The target is the fourth winged-helix domain of an elongation factor SelB protein from Ardenticatena maritima. The binding site is mostly helical, with a few loop residues, and mixes charged and nonpolar side chains.

Target sequence: MDQLLAAFRAHPTRPPSASEAARMVGEDVLDLLIARGDLVRVSADVLFLPETYAQMVERIQALIRERGSVTVAEVRDQLETSRKYAVALLEHLDERRITRRVGDARVLR

The binder is a 114-residue nanobody (VHH), numbered sequentially along the chain rather than by an antibody scheme.

Starting sequence: DVQLQESGGGLVQAGGSLRLSCAASGSISSFELMGWWRQAPGKEREFVARILRSGSIALADSVKGRFTISIDSAENTLALQMNRLKPEDTAVYYCFAFRGTVYWGQGTQVTVSS

The predicted pose of the binder on its target:
Amino acid sequence: MDQLLAAFRAHPTRPPSASEAARMVGEDVLDLLIARGDLVRVSADVLFLPETYAQMVERIQALIRERGSVTVAEVRDQLETSRKYAVALLEHLDERRITRRVGDARVLR
Amino acid sequence: DVQLQESGGGLVQAGGSLRLSCAASGSISSFELMGWWRQAPGKEREFVARILRSGSIALADSVKGRFTISIDSAENTLALQMNRLKPEDTAVYYCFAFRGTVYWGQGTQVTVSS
Repeated sequence: MDQLLAAFRAHPTRPPSASEAARMVGEDVLDLLIARGDLVRVSADVLFLPETYAQMVERIQALIRERGSVTVAEVRDQLETSRKYAVALLEHLDERRITRRVGDARVLR
Repeated sequence: DVQLQESGGGLVQAGGSLRLSCAASGSISSFELMGWWRQAPGKEREFVARILRSGSIALADSVKGRFTISIDSAENTLALQMNRLKPEDTAVYYCFAFRGTVYWGQGTQVTVSS
């Protein structure tokens, strides 16, 4: 458990996948961490620390307010992450009705 | 709408202590996460500490063992007890809360003189 959380702290915006986390601590422990909120699941394979998730949500909202919209590439670059994490996060925000997709960009809902 | 108000900042000598408080306009137990971030001049804002609704606590490595985060449910406040302060702790400290969106306080200045 402590090794897993340390791995998330080491690379907050490109953390271990859910599959890698499950291999490290087992599915039961991982499910407990998610249920308690110690990890936030944004897609089947993508997890973030809750404090990282909150910061990323705020940064995306700020980018959209500043620029009118944001693309996956802009989120990837601004959050210093990969396309995998940027796409997962933006799709999650769409589902939460925080953002809306317009073509290849996102706007605030 | 949620409002957060920090208090307790100020000037202190190295080795000293300060206690920051953050009052929330709504029930503090409704947030998924509350915490503290800080920003020193010319630096990026950095994580200090957070507490989850479950009571789970995380602290930045640089403050572990010196800072304590807590909630006072009766006073509806979040607190940060800062002991053995160093000049490197000098920053504006922001109360932070999350419930679907982010809420920030206005910040309180902490200055640690050598």

On the target, the site comprises Arg36, Pro50, Glu51, Tyr53, Ala54, Gln55, Val57, Glu58, Gln61 and Arg96 in helices, and Gly37, Asp38 and Ile98 in loops. All structures and outcomes here come from a structural model and, however plausible, have not been checked by experiment. Every replacement is in the binder, and each design is built on and compared with the baseline, the best design up to that point.

The first design, p.Ser56Asp/p.Thr101Ser, is predicted to weaken binding greatly. In the starting binder, Ser56 of CDR2 hydrogen-bonds to target Asp38, while Thr101 of CDR3 only grazes target Gln61. The variant cannot be placed reliably on the target. An aspartate facing Asp38 would trade a hydrogen bond for repulsion between like charges, a plausible cause, although the two replacements are not separated.

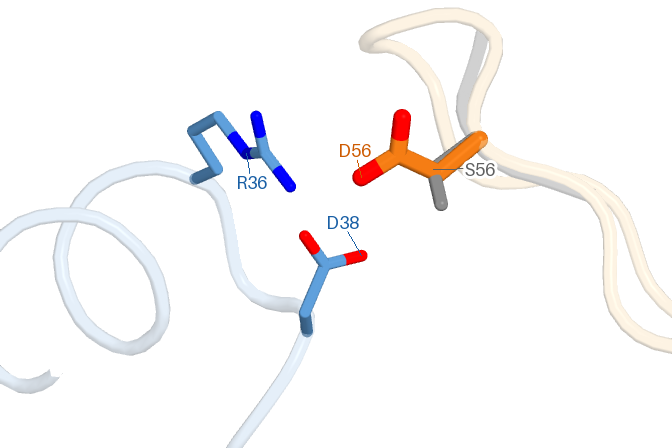
p.Ser56Asp is overlaid on the baseline pose near target Arg36 and Asp38, with the old side chain gray, the new one orange and target residues blue, as in all close-ups. Here and below, any dashes link polar atoms that lie close in one sampled model; the text follows the consensus of the predictions, so the two can differ.

With p.Arg50Lys/p.Thr101Pro, predicted binding weakens sharply. Binder Arg50, in CDR2, lies against target Glu51 and forms a salt bridge with it, and the variant has no dependable binding mode. Lysine keeps the charge but lacks arginine's broad guanidinium group, while proline restricts the CDR3 backbone. Either could be responsible.

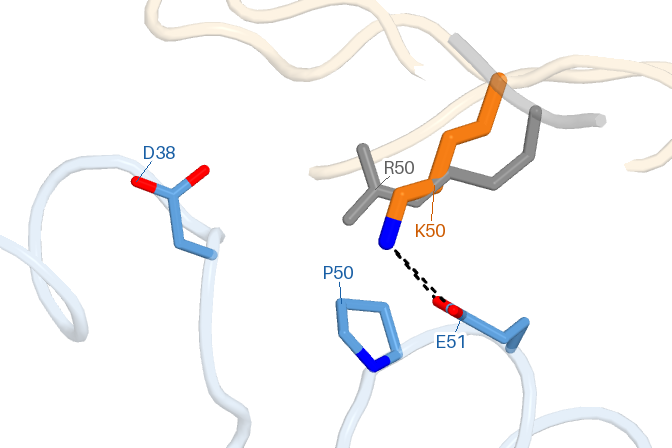
p.Arg50Lys is shown with target Asp38, Pro50 and Glu51.

The single replacement p.Leu52His is predicted to weaken binding severely. Leu52 of CDR2 rests on target Gly37, Asp38 and Pro50, and with histidine the model finds no convincing complex. Glycine and proline offer a close, largely nonpolar surface, which probably accommodates a rigid, polar ring poorly.

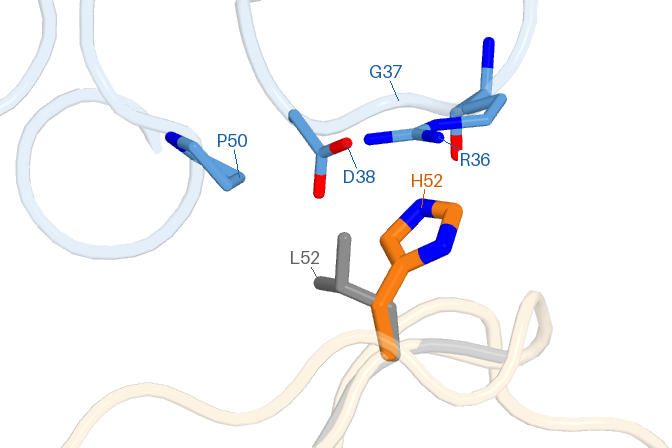
p.Leu52His is overlaid on the baseline pose with target Arg36, Gly37, Asp38 and Pro50.

For p.Leu52Phe/p.Ser54Gly, the prediction is much weaker binding. Phenylalanine puts a larger, nonpolar ring where leucine meets target Gly37, Asp38 and Pro50. Glycine removes the CDR2 serine side chain that skims target Arg36. The binder's placement becomes uncertain. Together with the histidine result, this suggests too little room for a ring at binder position 52, though a looser loop from the glycine may contribute.

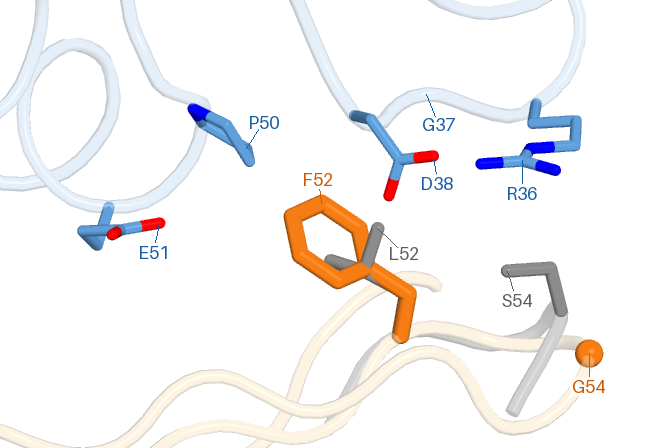
p.Leu52Phe/p.Ser54Gly is overlaid on the baseline pose with target Arg36, Gly37, Asp38, Pro50 and Glu51.

p.Ala58Asp is predicted to weaken binding by a wide margin. Binder Ala58, in CDR2, makes only glancing contact with target Glu51, yet aspartate leaves the complex without a trustworthy arrangement. The likely reason is a new negative charge beside the glutamate that binder Arg50 pairs with. A residue that contributes little can still sit where the choice of side chain matters.

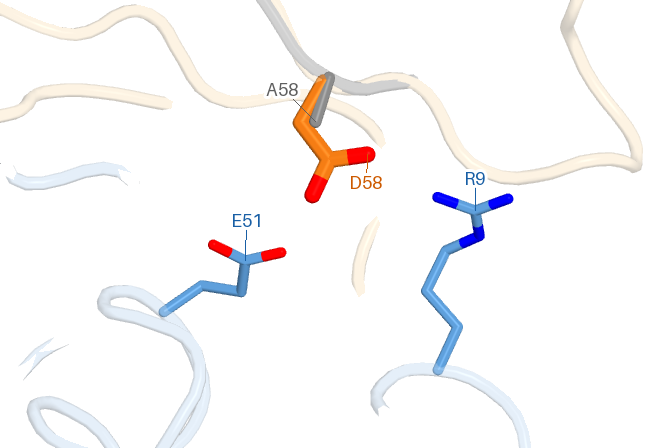
p.Ala58Asp is overlaid on the baseline pose with target Arg9 and Glu51.

The design p.Gly100Asn is predicted to strengthen binding. Gly100 of CDR3 hardly reaches target Ile98, whereas asparagine hydrogen-bonds to target Arg96, and its backbone makes a hydrogen bond to target Gln61. An amide can accept a hydrogen bond from arginine without adding charge, and it may also steady a loop that glycine leaves flexible. This design becomes the baseline.

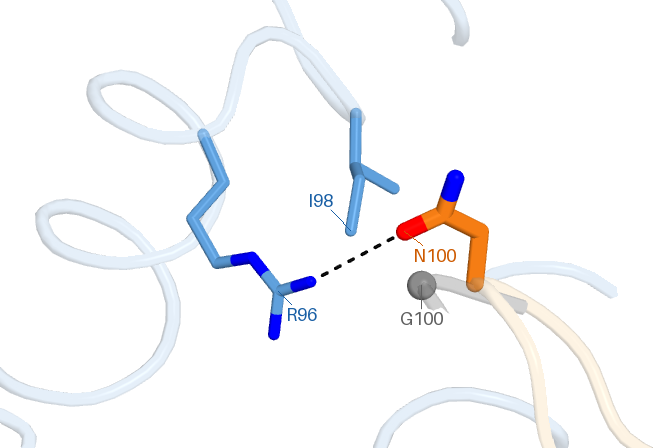
p.Gly100Asn is shown with target Arg96 and Ile98.

Adding p.Glu32Asp/p.Val102Pro is predicted to weaken binding substantially. Glu32 of CDR1 forms a salt bridge with target Arg96, but aspartate, one carbon shorter, keeps no lasting contact. Val102 of CDR3 lies against target Ala54 and Glu58, and proline retains only Glu58. Binder Asn100 also loses its backbone bond to target Gln61, while framework Trp37 gains contact with target Glu51. Shorter reach and a distorted CDR3 are both plausible causes.

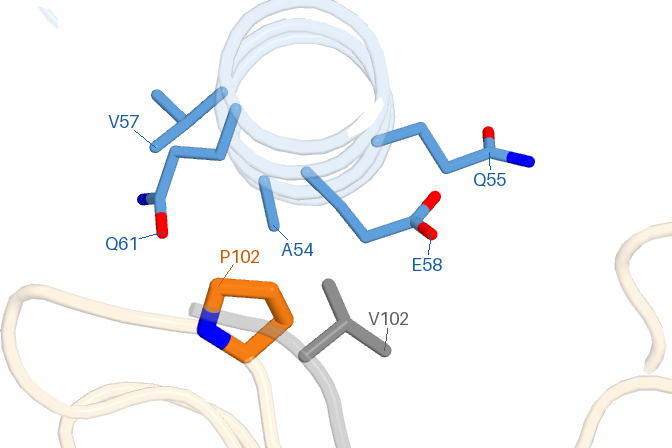
p.Val102Pro is shown with target Ala54, Gln55, Val57, Glu58 and Gln61.

With p.Leu52Thr, predicted binding strengthens. In the baseline, the leucine touches target Gly37 and Pro50. Threonine gives up Pro50, stays against Gly37 and hydrogen-bonds to the backbone of target Arg36. Nearby, binder Ser54 now settles against Arg36. A compact, branched side chain seems to let CDR2 sit closer to this part of the target. The threonine is carried forward with Asn100 in the new baseline.

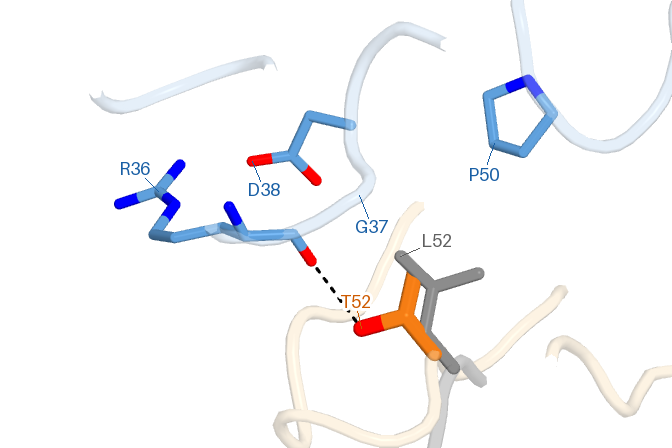
p.Leu52Thr is shown with target Arg36, Gly37, Asp38 and Pro50.

p.Phe98Met/p.Asn100Ser is predicted to weaken binding considerably. Phe98 of CDR3 covers target Tyr53, Ala54 and Val57, of which methionine reaches only Tyr53. Serine makes a backbone hydrogen bond with target Arg96 but drops the asparagine's contacts with target Gln61 and Ile98.

The effects spread across the interface. Binder Glu32 loses its salt bridge, Leu33 leaves target Glu51, and binder Ser54 leaves target Arg36. New contacts from binder Trp37, Phe96 and Thr101, to target Glu51, Ala54 and Ile98 respectively, do not make up the loss. The binder appears to shift, and neither replacement can be singled out.

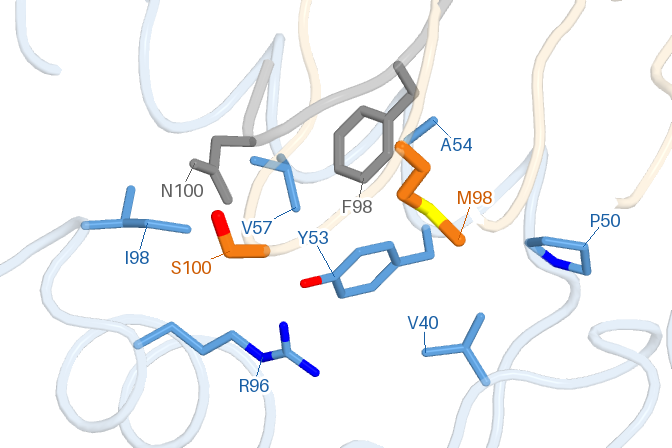
p.Phe98Met/p.Asn100Ser is shown with target Val40, Pro50, Tyr53, Ala54, Val57, Arg96 and Ile98.

A large weakening of binding is predicted for p.Phe98Leu. The phenylalanine's contacts with target Tyr53, Ala54 and Val57 give way to a complex the model cannot resolve. Since leucine is also hydrophobic, this patch probably needs the breadth and flat shape of the ring as well as a nonpolar surface.

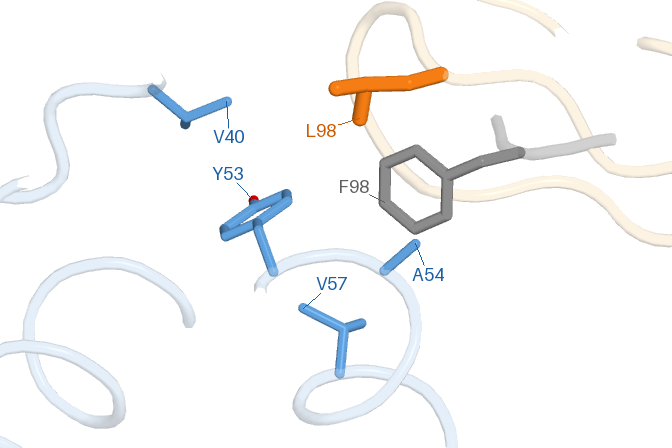
p.Phe98Leu is shown with target Val40, Tyr53, Ala54 and Val57.

The replacement p.Leu33Phe is predicted to weaken binding. Leu33 of CDR1 sits against target Pro50 and Glu51, while phenylalanine touches Pro50 and Ala54 instead. Binder Arg50 gains contact with target Pro50, but binder Asn100 loses its backbone bond to target Gln61. The larger ring may be accommodated only by nudging the binder, at a cost to CDR3.

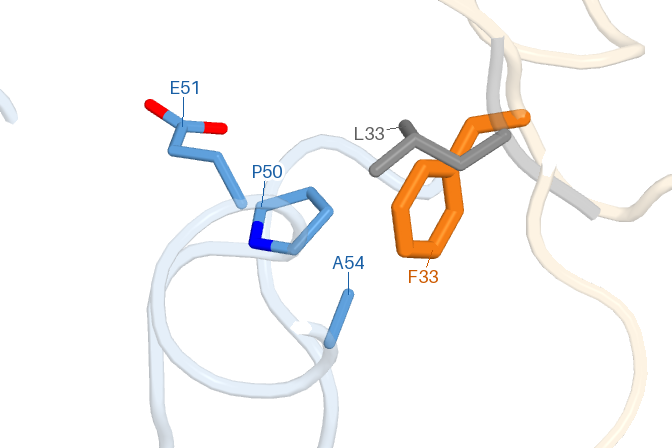
p.Leu33Phe is shown with target Pro50, Glu51 and Ala54.

For p.Val102Phe, predicted binding is far weaker. Valine fits against target Ala54 and Glu58, a turn apart on a helix, and phenylalanine yields no credible docking. The ring is probably too bulky for the space between CDR3 and that helix.

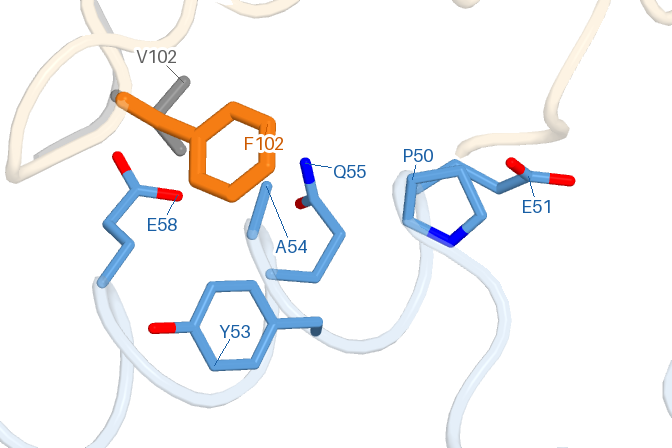
p.Val102Phe is overlaid on the baseline pose with target Pro50, Glu51, Tyr53, Ala54, Gln55 and Glu58.

p.Leu33Pro is predicted to weaken binding drastically. Where leucine meets target Pro50 and Glu51, the variant gives no reliable contacts to compare. Proline reaches less far and has no backbone amide hydrogen, so it may both leave a gap and disturb the end of CDR1.

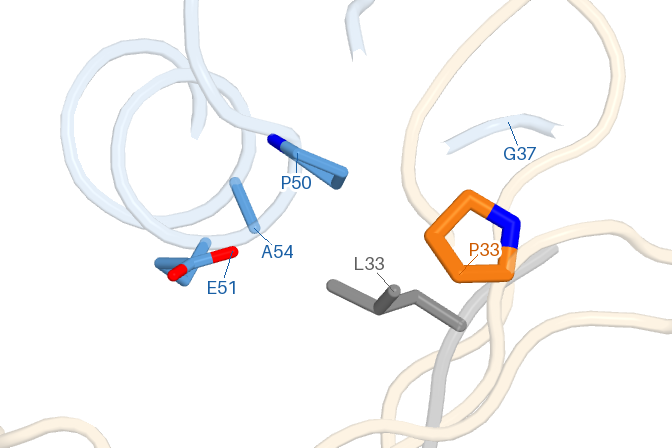
p.Leu33Pro is shown with target Gly37, Pro50, Glu51 and Ala54.

The pair p.Glu32Leu/p.Thr52Ser is predicted to weaken binding greatly. Leucine cannot form the glutamate's salt bridge with target Arg96. Serine keeps a hydroxyl like the one threonine offers to the backbone of target Arg36, but lacks the methyl group that may help it fit against target Gly37. The modelled complex is too uncertain to show which loss matters more.

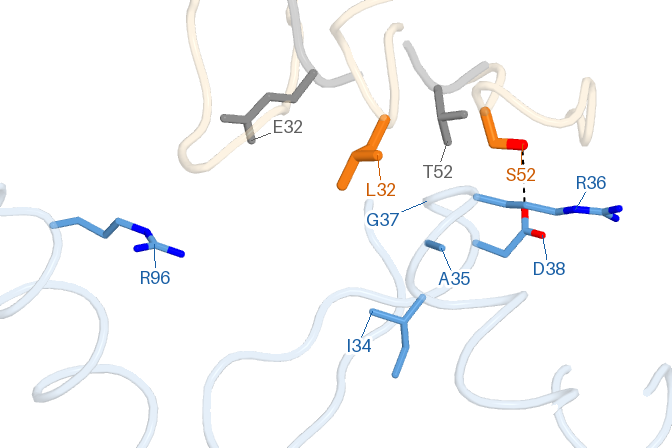
p.Glu32Leu/p.Thr52Ser is shown with target Ile34, Ala35, Arg36, Gly37, Asp38 and Arg96.

With p.Ser56Glu/p.Phe98Val, predicted binding again changes by a large amount, for the weaker. Glutamate puts an acid in place of the serine that hydrogen-bonds to target Asp38, and valine is likely too short to span target Tyr53, Ala54 and Val57. No well-defined complex emerges. Both replacements resemble earlier unfavorable ones, and either could be enough.

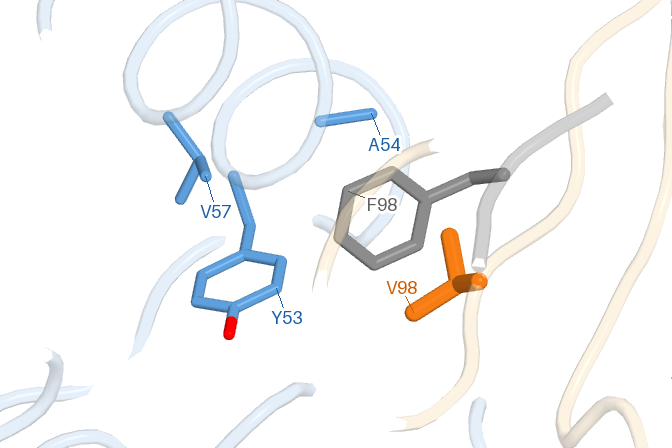
p.Phe98Val is shown with target Tyr53, Ala54 and Val57.

On its own, p.Arg50Lys is predicted to weaken binding sharply. In this baseline the binder's arginine forms salt bridges with both target Asp38 and Glu51, and with lysine the model cannot settle on a placement. Positive charge alone is therefore insufficient. The longer reach and spread-out hydrogen-bond donors of arginine probably let it join acids that lysine cannot serve together.

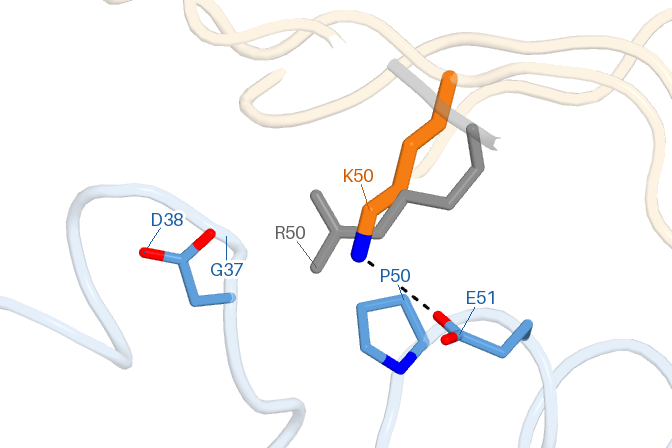
p.Arg50Lys is shown with target Gly37, Asp38, Pro50 and Glu51.

The design p.Leu33Ile/p.Thr52Val is predicted to strengthen binding. Isoleucine keeps the leucine's contact with target Pro50 and gives up Glu51. Valine loses the threonine's hydrogen bond to the backbone of target Arg36, but stays on Gly37 and adds Pro50. Both new side chains thus present branched hydrocarbon to the target's proline ring.

The gain cannot be assigned to either replacement. However, valine and threonine are nearly the same shape, which suggests that fit matters more than the hydroxyl at binder position 52. Both replacements join Asn100 in the baseline.

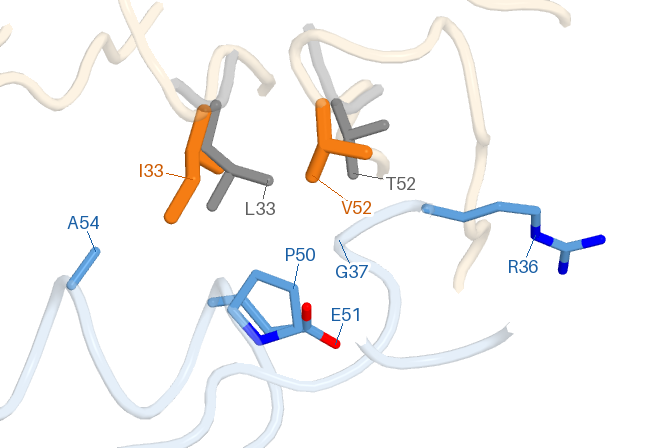
p.Leu33Ile/p.Thr52Val is shown with target Arg36, Gly37, Pro50, Glu51 and Ala54.

Much weaker binding is predicted for p.Phe98Ser. Serine only brushes target Tyr53, where phenylalanine covers Tyr53, Ala54 and Val57. Binder Glu32 loses its salt bridge to target Arg96, and binder Asn100 loses its backbone bond to target Gln61 and its contact with target Ile98. Binder Trp37 and Arg50 press onto target Glu51, and binder Phe96 onto target Ala54, without compensating. The ring appears to hold the surrounding polar contacts in register.

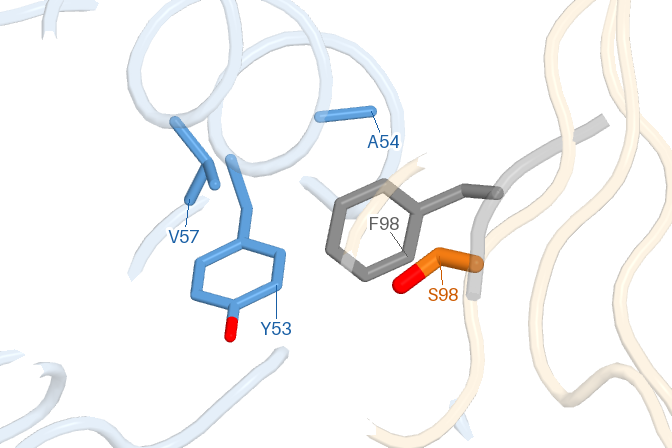
p.Phe98Ser is shown with target Tyr53, Ala54 and Val57.

p.Ser54Trp/p.Phe98Trp is predicted to weaken binding severely. Binder Ser54 lies against target Arg36 and hydrogen-bonds to its backbone, while binder Phe98 occupies the patch formed by target Tyr53, Ala54 and Val57. With tryptophan at both positions, the binder has no clear place on the target. Crowding at either is plausible, so this design does not show whether position 98 alone could take a larger ring.

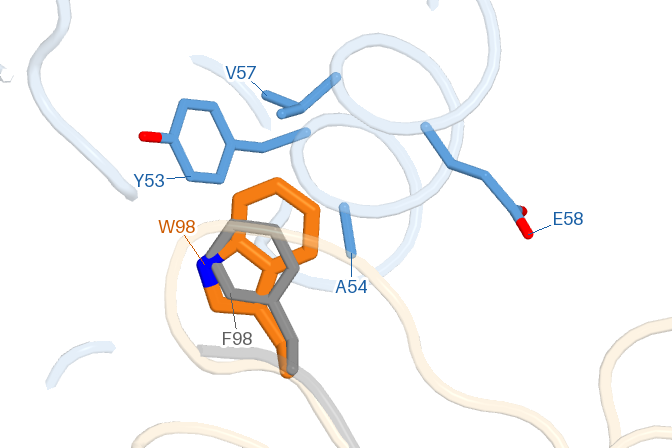
p.Phe98Trp is overlaid on the baseline pose with target Tyr53, Ala54, Val57 and Glu58.

The best design overall is p.Leu33Ile/p.Leu52Val/p.Gly100Asn relative to the starting binder. It is predicted to bind much more strongly than the start, and its interface is modelled with confidence.

Final sequence: DVQLQESGGGLVQAGGSLRLSCAASGSISSFEIMGWWRQAPGKEREFVARIVRSGSIALADSVKGRFTISIDSAENTLALQMNRLKPEDTAVYYCFAFRNTVYWGQGTQVTVSS

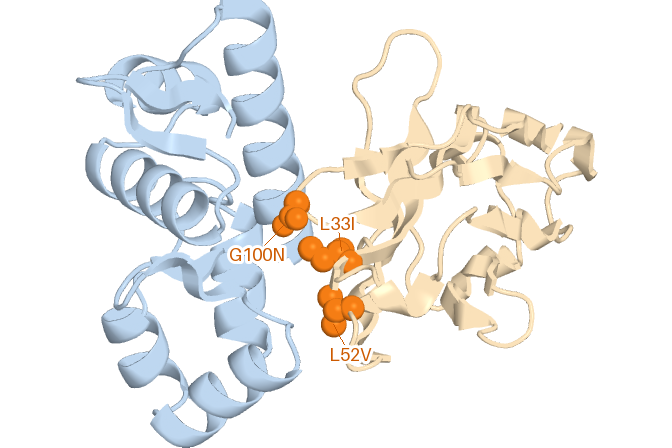
The final complex is shown with the target pale blue, the binder pale orange and the side chains that differ from the start as orange spheres.

Against this target, the predictions favor a nonpolar center bordered by well-matched polar groups. At the center, binder Phe98 covers target Tyr53, Ala54 and Val57, and no substitute tried serves as well. Compact, branched side chains suit the surfaces around it: isoleucine or leucine at binder position 33 against target Pro50, valine or threonine at 52 against target Gly37, and valine at 102 against target Ala54 and Glu58.

The target's Asp38 and Glu51 are best met by binder Arg50, with neutral Ser56 also bonding to Asp38 and binder Ser54 to the backbone of target Arg36. Target Arg96 favors asparagine at binder position 100, which also engages target Gln61 and Ile98. It also pairs with binder Glu32, although that residue is only varied alongside others, and binder Thr101 adds a hydrogen bond to target Gln61. Framework Trp37, Phe47 and Trp104 meet target Gln55, Glu51 and Glu58 respectively, and remain untested.

On the binder, the predictions disfavor lysine at 50, an acid at 58, aromatic rings at 33, 52 or 102, proline at 33, and smaller side chains at 98. Acids at 56 and prolines in CDR3 also look unfavorable, though they appear only in paired replacements.